Side-chain substitutions in a minibinder directed at a bacterial glyoxalase-family protein

The surface covered by the binder was a stretch of β-sheet and its adjoining loops on a bacterial glyoxalase/bleomycin resistance protein/dioxygenase. It offered a strand edge available for backbone hydrogen bonding and a patch of aromatic and aliphatic side chains, bordered by charged residues.

The target sequence was: MQDHLMTTNTILYCKEWEKTVGFYRDRLRLPVLFSTDWFVEFRLNAVSRLSIADEKRSSVKSCGGEGVTLALEVDDIETVWERSESAGLKPTAVRKHPWDARVFHLFDPEGHRMEIWQSSKHGAAQGPGTKQRDTAQ

The starting design, a 70-residue minibinder, was: MIREDDYTIEVTAEKNADGTYTRPVRIYDRTGAEVLFGAYNNGSRDPNDREATAAAREAQLRALRLRLAR

Co-folded model of the target and the binder:
Amino acid sequence: MQDHLMTTNTILYCKEWEKTVGFYRDRLRLPVLFSTDWFVEFRLNAVSRLSIADEKRSSVKSCGGEGVTLALEVDDIETVWERSESAGLKPTAVRKHPWDARVFHLFDPEGHRMEIWQSSKHGAAQGPGTKQRDTAQ
Amino acid sequence: MIREDDYTIEVTAEKNADGTYTRPVRIYDRTGAEVLFGAYNNGSRDPNDREATAAAREAQLRALRLRLAR
């Protein structure tokens, strides 16, 4: 399977559909690929999507955010944190884990936990002498 | 007898202010009534983008499947 997988799309079924769509579209400013009055599909990156469906118009019911964490690795956690705070998303403080990753959390209106994290080896390495440039393939 | 083509799906293209195209996708029943509507935009600037048109179609069909309890 793994070597045949093209893309992923996580579909979350929500009771608070309109508020949850607004969180991702208007406050996080994720690009909308496809929208209806009950189902909105967002682009996370070139191979990953996140979709929000109204449980009232769908065959699947909401879990109320239980048992789900959306873990999103970013290349500049400080910038993402500042934008999240400015957008009123109430991000937790950026904390350093024992594994040298930095992390903060958000919650969407349906109650899904989002973990925004950055590896110590990626992203916002600053100043001359970093080994991060020219690694894109 | 009613065939699997009792529904019609239509994809059109509308230019946005930023030069990208939104592709409305409508499904009509056999009476011509619109029963589903959605809008697709992947940032394409080509009104005749075949891949974007196909993706718009697939996105609406995906939404339809989720509504019908597959």

All structures were predicted, and every binding outcome was computed from the modelled interface rather than measured.

In the starting model, the binder's fourth strand paired with the target's sheet, with binder Ala39 and Asn41 hydrogen bonded through the backbone to target Ser35 and Leu33, respectively. Between them, binder Tyr40 lay against target Leu33 and Phe34. The binder's helix, from Ala59 to Arg67, covered target Phe34, Trp38, Phe39 and Ile11, and formed a salt bridge to target Glu41. Each variant carried one substitution and was compared with the template, meaning the best design found up to that point.

1. Ala69Leu enlarged a residue in the binder's C-terminal loop, where alanine had only grazed target Ser59. Predicted binding was essentially unchanged, and the starting design remained the template. Leucine made the same marginal contact, which suggested that its extra carbons found no hydrophobic surface to cover.

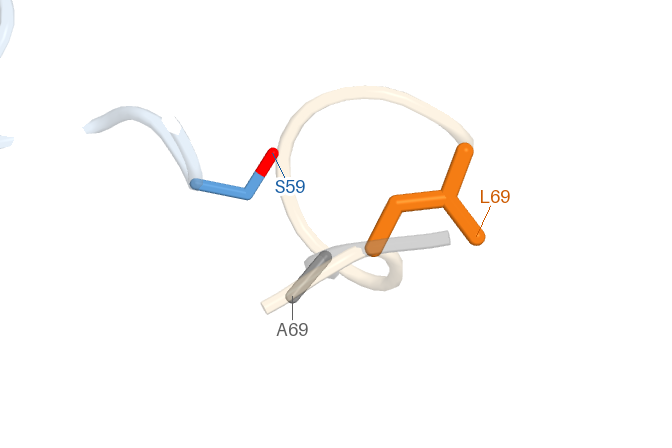
Close-up of Ala69Leu beside target Ser59, with the old side chain in gray, the new one in orange and the target in blue. Each close-up shows one of several predicted models, with close polar atoms joined by dashes; a bond that most other predictions lack is treated as absent in the text.

2. Ala69Ser added a hydroxyl group to the same loop residue at the fringe of target Ser59. This left predicted binding about where it had been, and the substitution was not retained. Serine also scarcely reached Ser59, while binder Leu66 lost its backbone-to-backbone hydrogen bond with that residue at no evident cost.

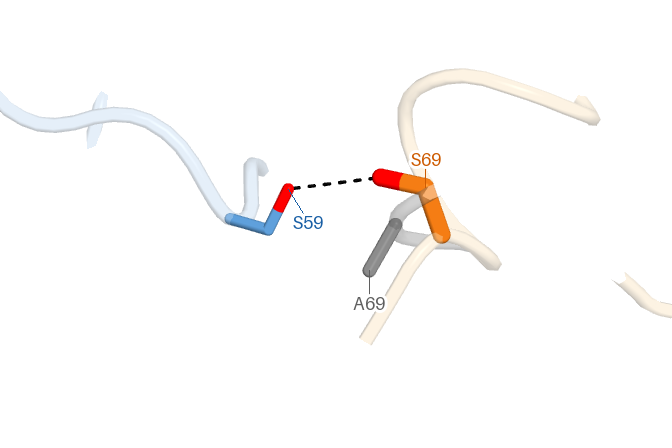
The Ala69Ser substitution, shown with target Ser59.

3. Ala69Lys replaced the methyl group near target Ser59 with a long, positively charged side chain. No appreciable change in predicted binding followed, so alanine stayed. Lysine made only glancing contact, and a hydrogen bond from the backbone of binder Leu66 to Ser59 disappeared. The added charge apparently found no partner.

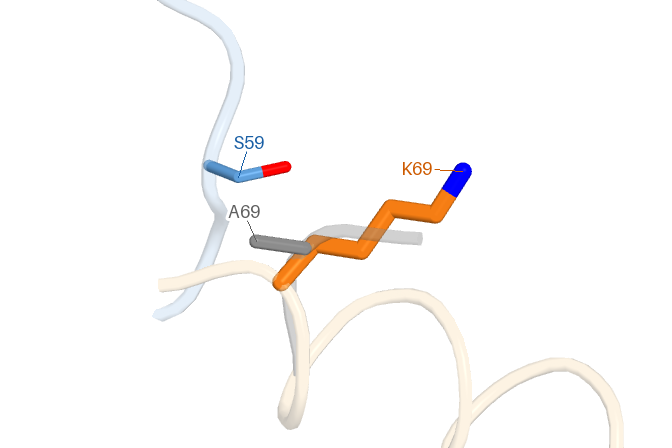
Ala69Lys and the neighbouring target residue Ser59.

4. Leu66Val shortened a helix residue that had rested on target Ile11 and Phe39 and hydrogen bonded through its backbone to target Ser59. The substitution was predicted to boost binding, and the variant became the template. Valine gave up Ile11 but kept Phe39 and the bonding to Ser59, and it gained contact with target Tyr13 and Trp38. Although valine generally suits a helix less well than leucine, its compact, branched shape probably fitted this aromatic cluster better.

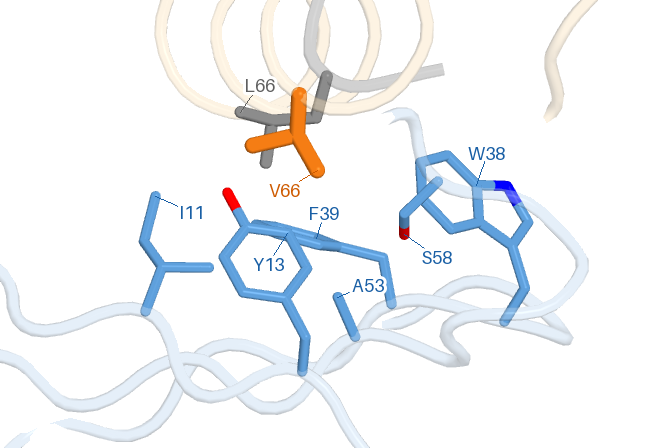
Leu66Val among target Ile11, Tyr13, Trp38, Phe39, Ala53 and Ser58.

5. Gly38Phe introduced an aromatic ring on the binder's fourth strand, where glycine had lightly brushed target Phe34, Ser35 and Thr36. Predicted binding was greatly reduced, and glycine was kept. The complex could not be modelled reliably, so no new contacts could be assigned. A ring so close to the paired strands may have prevented their backbones from meeting.

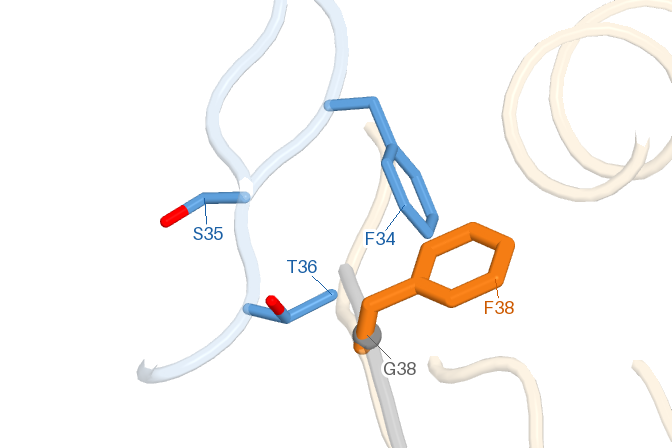
Gly38Phe laid onto the template's pose, with target Phe34, Ser35 and Thr36.

6. Ala59Met lengthened a helix side chain whose methyl group had sat against target Phe34. It was predicted to diminish binding severely and was discarded. The binder's position on the target became uncertain. A plausible explanation was that the helix approached Phe34 too closely to leave room for methionine, however suitable its hydrophobic character.

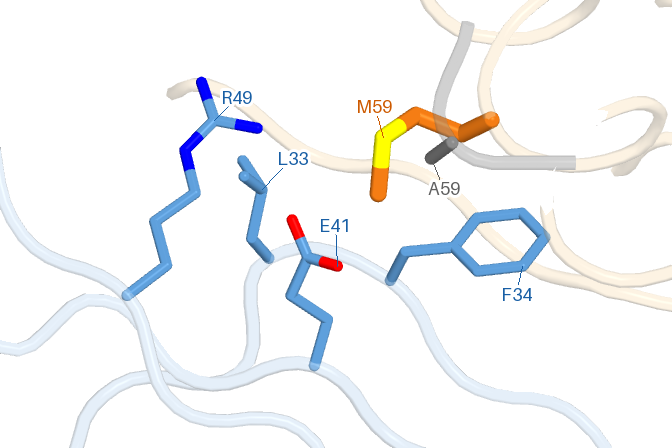
Ala59Met with target Leu33, Phe34, Glu41 and Arg49.

7. Ala69Asn placed an amide in the C-terminal loop, where alanine had been in slight contact with target Ser59. Predicted binding was effectively unchanged, and the template stood. Asparagine settled against Ser59, and a hydrogen bond involving the backbone formed between them. At such a peripheral site, these contacts may simply have replaced similar ones with water.

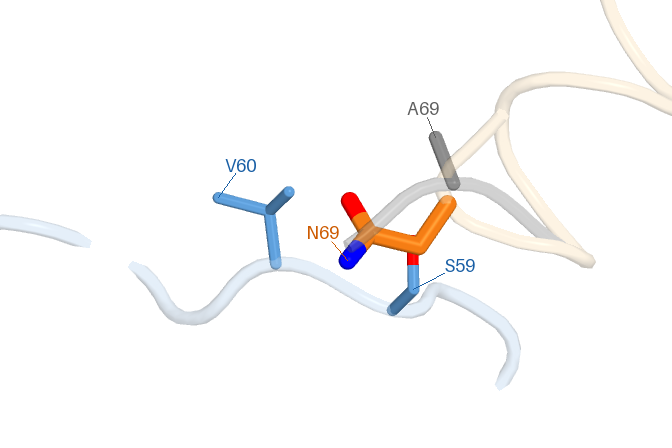
Ala69Asn next to target Ser59 and Val60.

8. Leu36His altered a residue of the binder's fourth strand that had leaned on target Trp38. A large reduction in predicted binding resulted, and leucine was retained. No trustworthy arrangement of the complex emerged. The flat, more polar imidazole was presumably a poor substitute for leucine, either against the target's aromatic surface or within the binder's own fold.

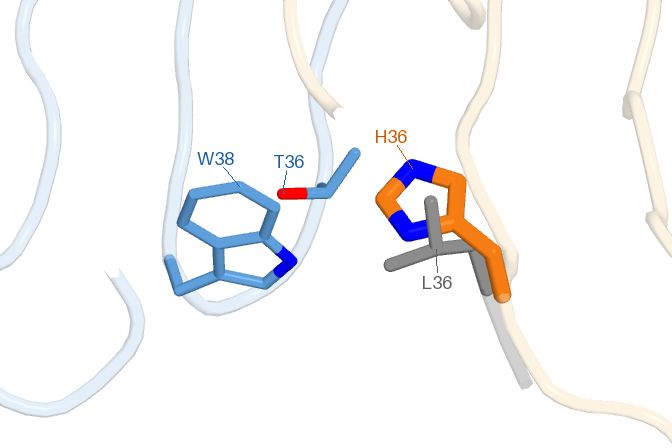
Leu36His superimposed on the template's pose, with target Thr36 and Trp38.

9. Val25Met changed the binder's third strand at a residue that had only just reached target Phe34. Predicted binding fell sharply, and the variant was set aside. With no dependable model of the complex, the cause remained open, and the faint original contact did not explain so large a loss. Valine, being β-branched, favors strands and may have supported the fold behind the interface.

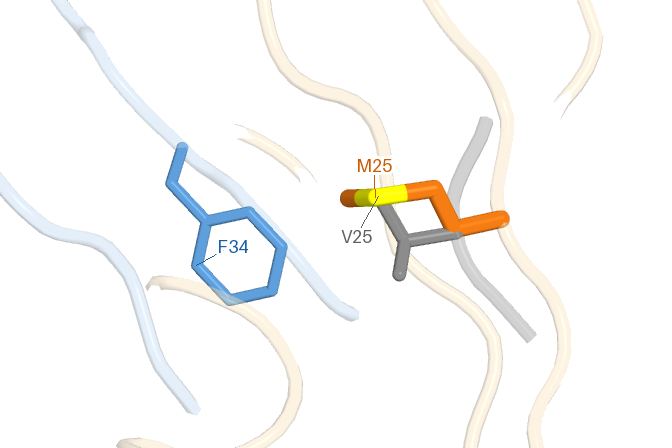
Val25Met in relation to target Phe34.

10. Arg62Lys exchanged one basic residue for another on the helix. Arginine had touched target Ile11 and formed a salt bridge with target Glu41, while lying near the like charge of target Arg49. The exchange was predicted to diminish binding and was not carried forward. Lysine preserved the salt bridge and remained close to Arg49, but no longer contacted Ile11. Charge alone therefore seemed insufficient, and the greater reach and breadth of arginine probably added useful packing.

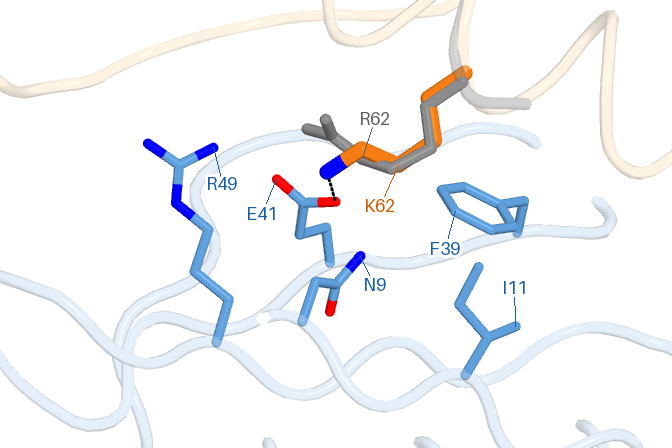
Arg62Lys with target Asn9, Ile11, Phe39, Glu41 and Arg49.

11. Asn41Glu put a negative charge on the fourth strand, at a residue whose backbone had paired with target Leu33. Predicted binding was reduced, so asparagine stayed. Glutamate maintained the same backbone hydrogen bond, and the contacts thus offered no explanation. An effect on the conformation of the binder's adjoining loop was one possibility.

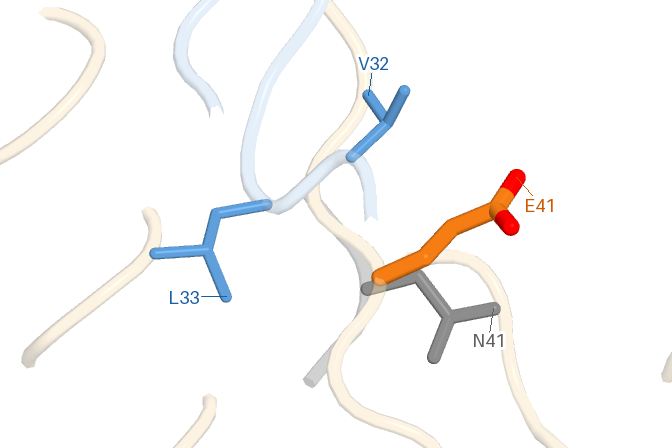
Asn41Glu alongside target Val32 and Leu33.

12. Ala59Asp introduced a carboxylate where the helix alanine had met target Phe34. The variant showed greatly reduced predicted binding and was dropped. It could not be placed on the target with any certainty. Aspartate, like methionine, is larger than alanine, so crowding could account for both results, compounded here by the cost of burying a charge against an aromatic ring.

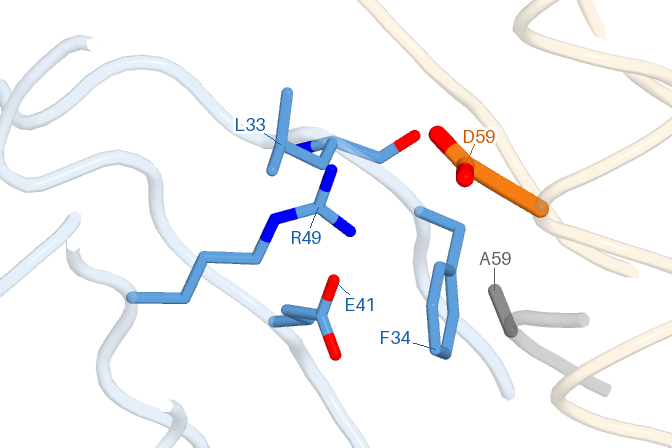
Ala59Asp with target Leu33, Phe34, Glu41 and Arg49.

13. Gln60Tyr brought an aromatic ring to the next helix position, where glutamine had also lain against target Phe34. This was predicted to diminish binding, and the template was kept. The modelled complex was too uncertain to define tyrosine's contacts. Aromatic rings can stack favorably, but this bulky, rigid one may not have fitted between helix and target.

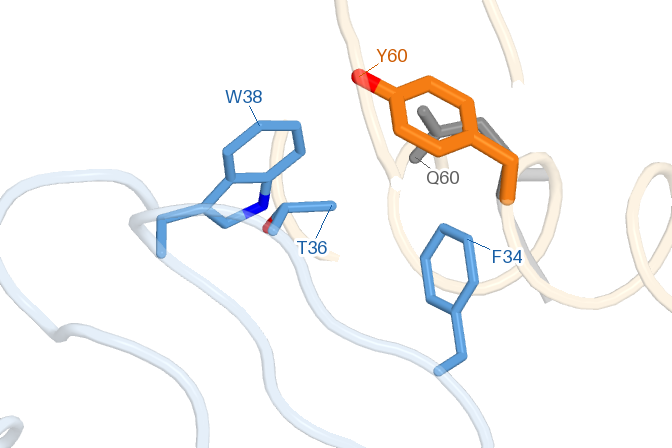
Gln60Tyr near target Phe34, Thr36 and Trp38.

14. Val66Phe enlarged the helix residue that had contacted target Tyr13, Trp38 and Phe39 and bonded through its backbone to target Ser59. Predicted binding was reduced, and valine remained. Phenylalanine touched target Ile11 and Phe39, as leucine had, but lost Tyr13, Trp38 and the hydrogen bonding to Ser59. Both larger residues thus fared worse than valine, suggesting that a compact side chain let the end of the helix seat more closely.

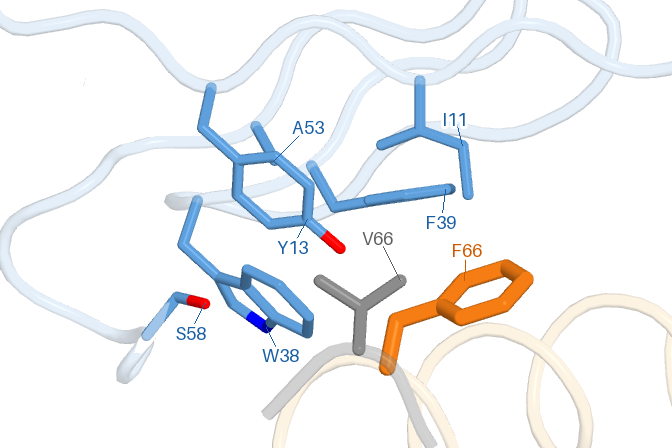
Val66Phe among target Ile11, Tyr13, Trp38, Phe39, Ala53 and Ser58.

15. Val25Leu added a single carbon to the third-strand residue at the margin of target Phe34. The substitution was predicted to diminish binding greatly and was rejected. As with methionine, no reliable binding geometry was obtained. Both replacements were hydrophobic, but longer than valine and unbranched at the β-carbon, which pointed to a requirement for shape, perhaps in the binder's internal packing.

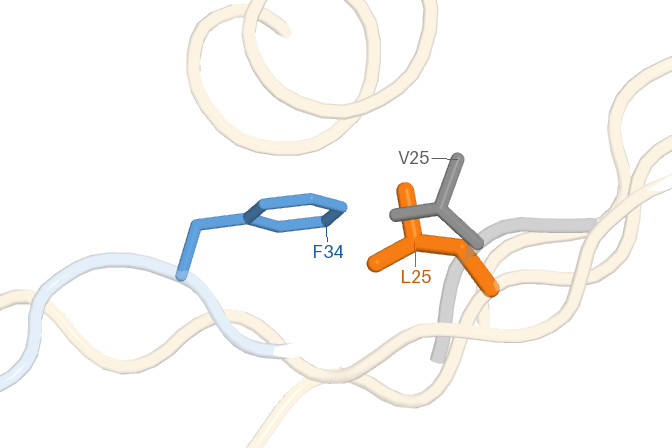
Val25Leu in relation to target Phe34.

16. Arg67Asp reversed the charge of a helix residue that had rested against target Trp38, close to the positive charge of target Arg57. The reversal reduced predicted binding, and arginine was retained. Aspartate still touched Trp38 and formed a salt bridge with Arg57, but binder Val66 lost its backbone hydrogen bonding to target Ser59. Aspartate is a poor helix former, and a disturbance of the helix end may have outweighed the new charge pair.

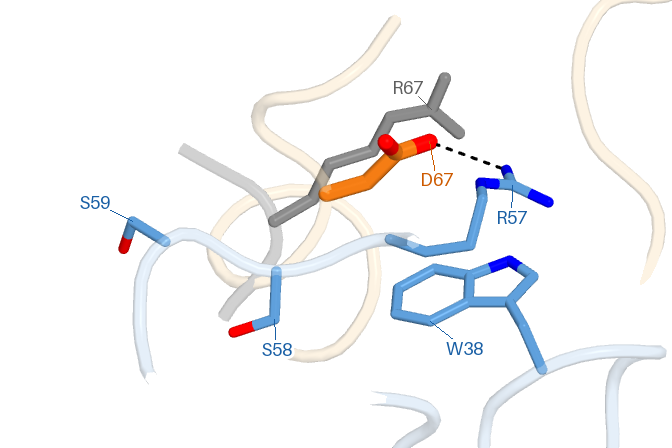
Arg67Asp with target Trp38, Arg57, Ser58 and Ser59.

17. Gln60Ala trimmed to a methyl group the helix side chain that had lain against target Phe34. Predicted binding was improved, and this variant, which also carried Val66, became the template. Alanine maintained the contact with Phe34. Taken with the tyrosine result, this suggested that the site preferred a small residue, which could also stabilize the helix and avoid placing a polar amide against the ring.

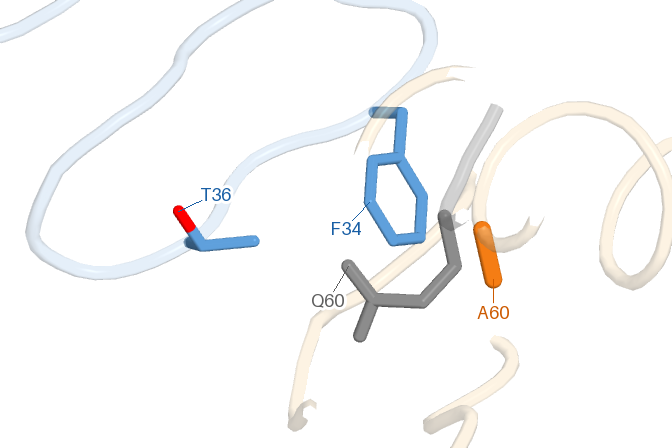
Gln60Ala beside target Phe34 and Thr36.

18. Ala69Gly removed the side chain from the loop residue that had skimmed target Ser59. The change was predicted to boost binding and was kept. Glycine remained in only marginal contact with Ser59, so the contacts did not account for the gain. Its backbone freedom, which leucine, serine, lysine and asparagine lack, may have eased the exit from the helix, although those residues had been tested on earlier templates.

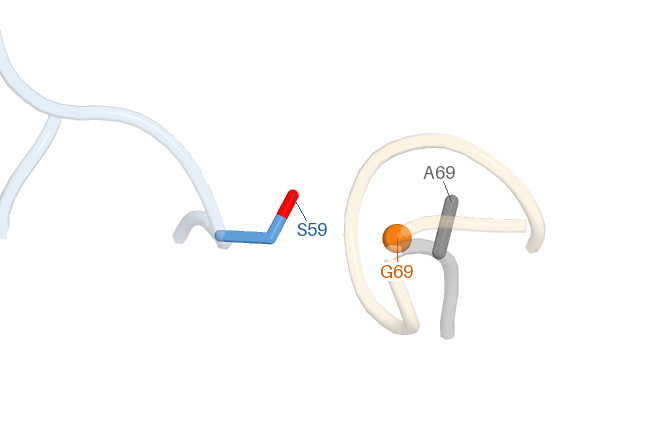
Ala69Gly and the neighbouring target residue Ser59.

The best design overall combined Leu66Val, Gln60Ala and Ala69Gly. Its predicted binding was greatly improved over that of the starting design, and its interface was modelled with confidence.

Its sequence was: MIREDDYTIEVTAEKNADGTYTRPVRIYDRTGAEVLFGAYNNGSRDPNDREATAAAREAALRALRVRLGR

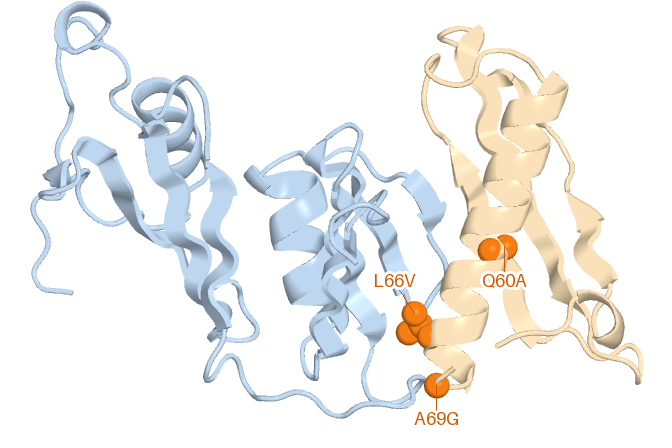
The whole final complex, with the target in pale blue, the binder in pale orange and the side chains that differ from the start as orange spheres.

Taken together, the predictions favored a binder that paired a strand with the target's sheet and brought a helix close to its aromatic patch. In the final model, the backbones of binder Ala39 and Asn41 held target Ser35 and Leu33, while binder Val25, Leu36, Tyr40, Ala59, Ala60 and Ala63 gathered around target Phe34. The preferred helix face was small and nonpolar, with alanine at binder positions 59 and 60 and valine at 66 against target Tyr13, Trp38 and Phe39. Arginine was favored at binder position 62, opposite target Glu41, and at 67, against target Trp38. In the binder's sheet, Val25, Leu36, Gly38 and Asn41 each outperformed the alternatives tried, and at position 69 only glycine brought a gain.

The predictions disfavored added bulk at binder positions 25, 38, 59, 60 and 66, histidine at 36, lysine at 62, and acidic residues at 41, 59 and 67. On this surface, a close fit of compact side chains appeared to matter more than a larger hydrophobic group or an additional salt bridge.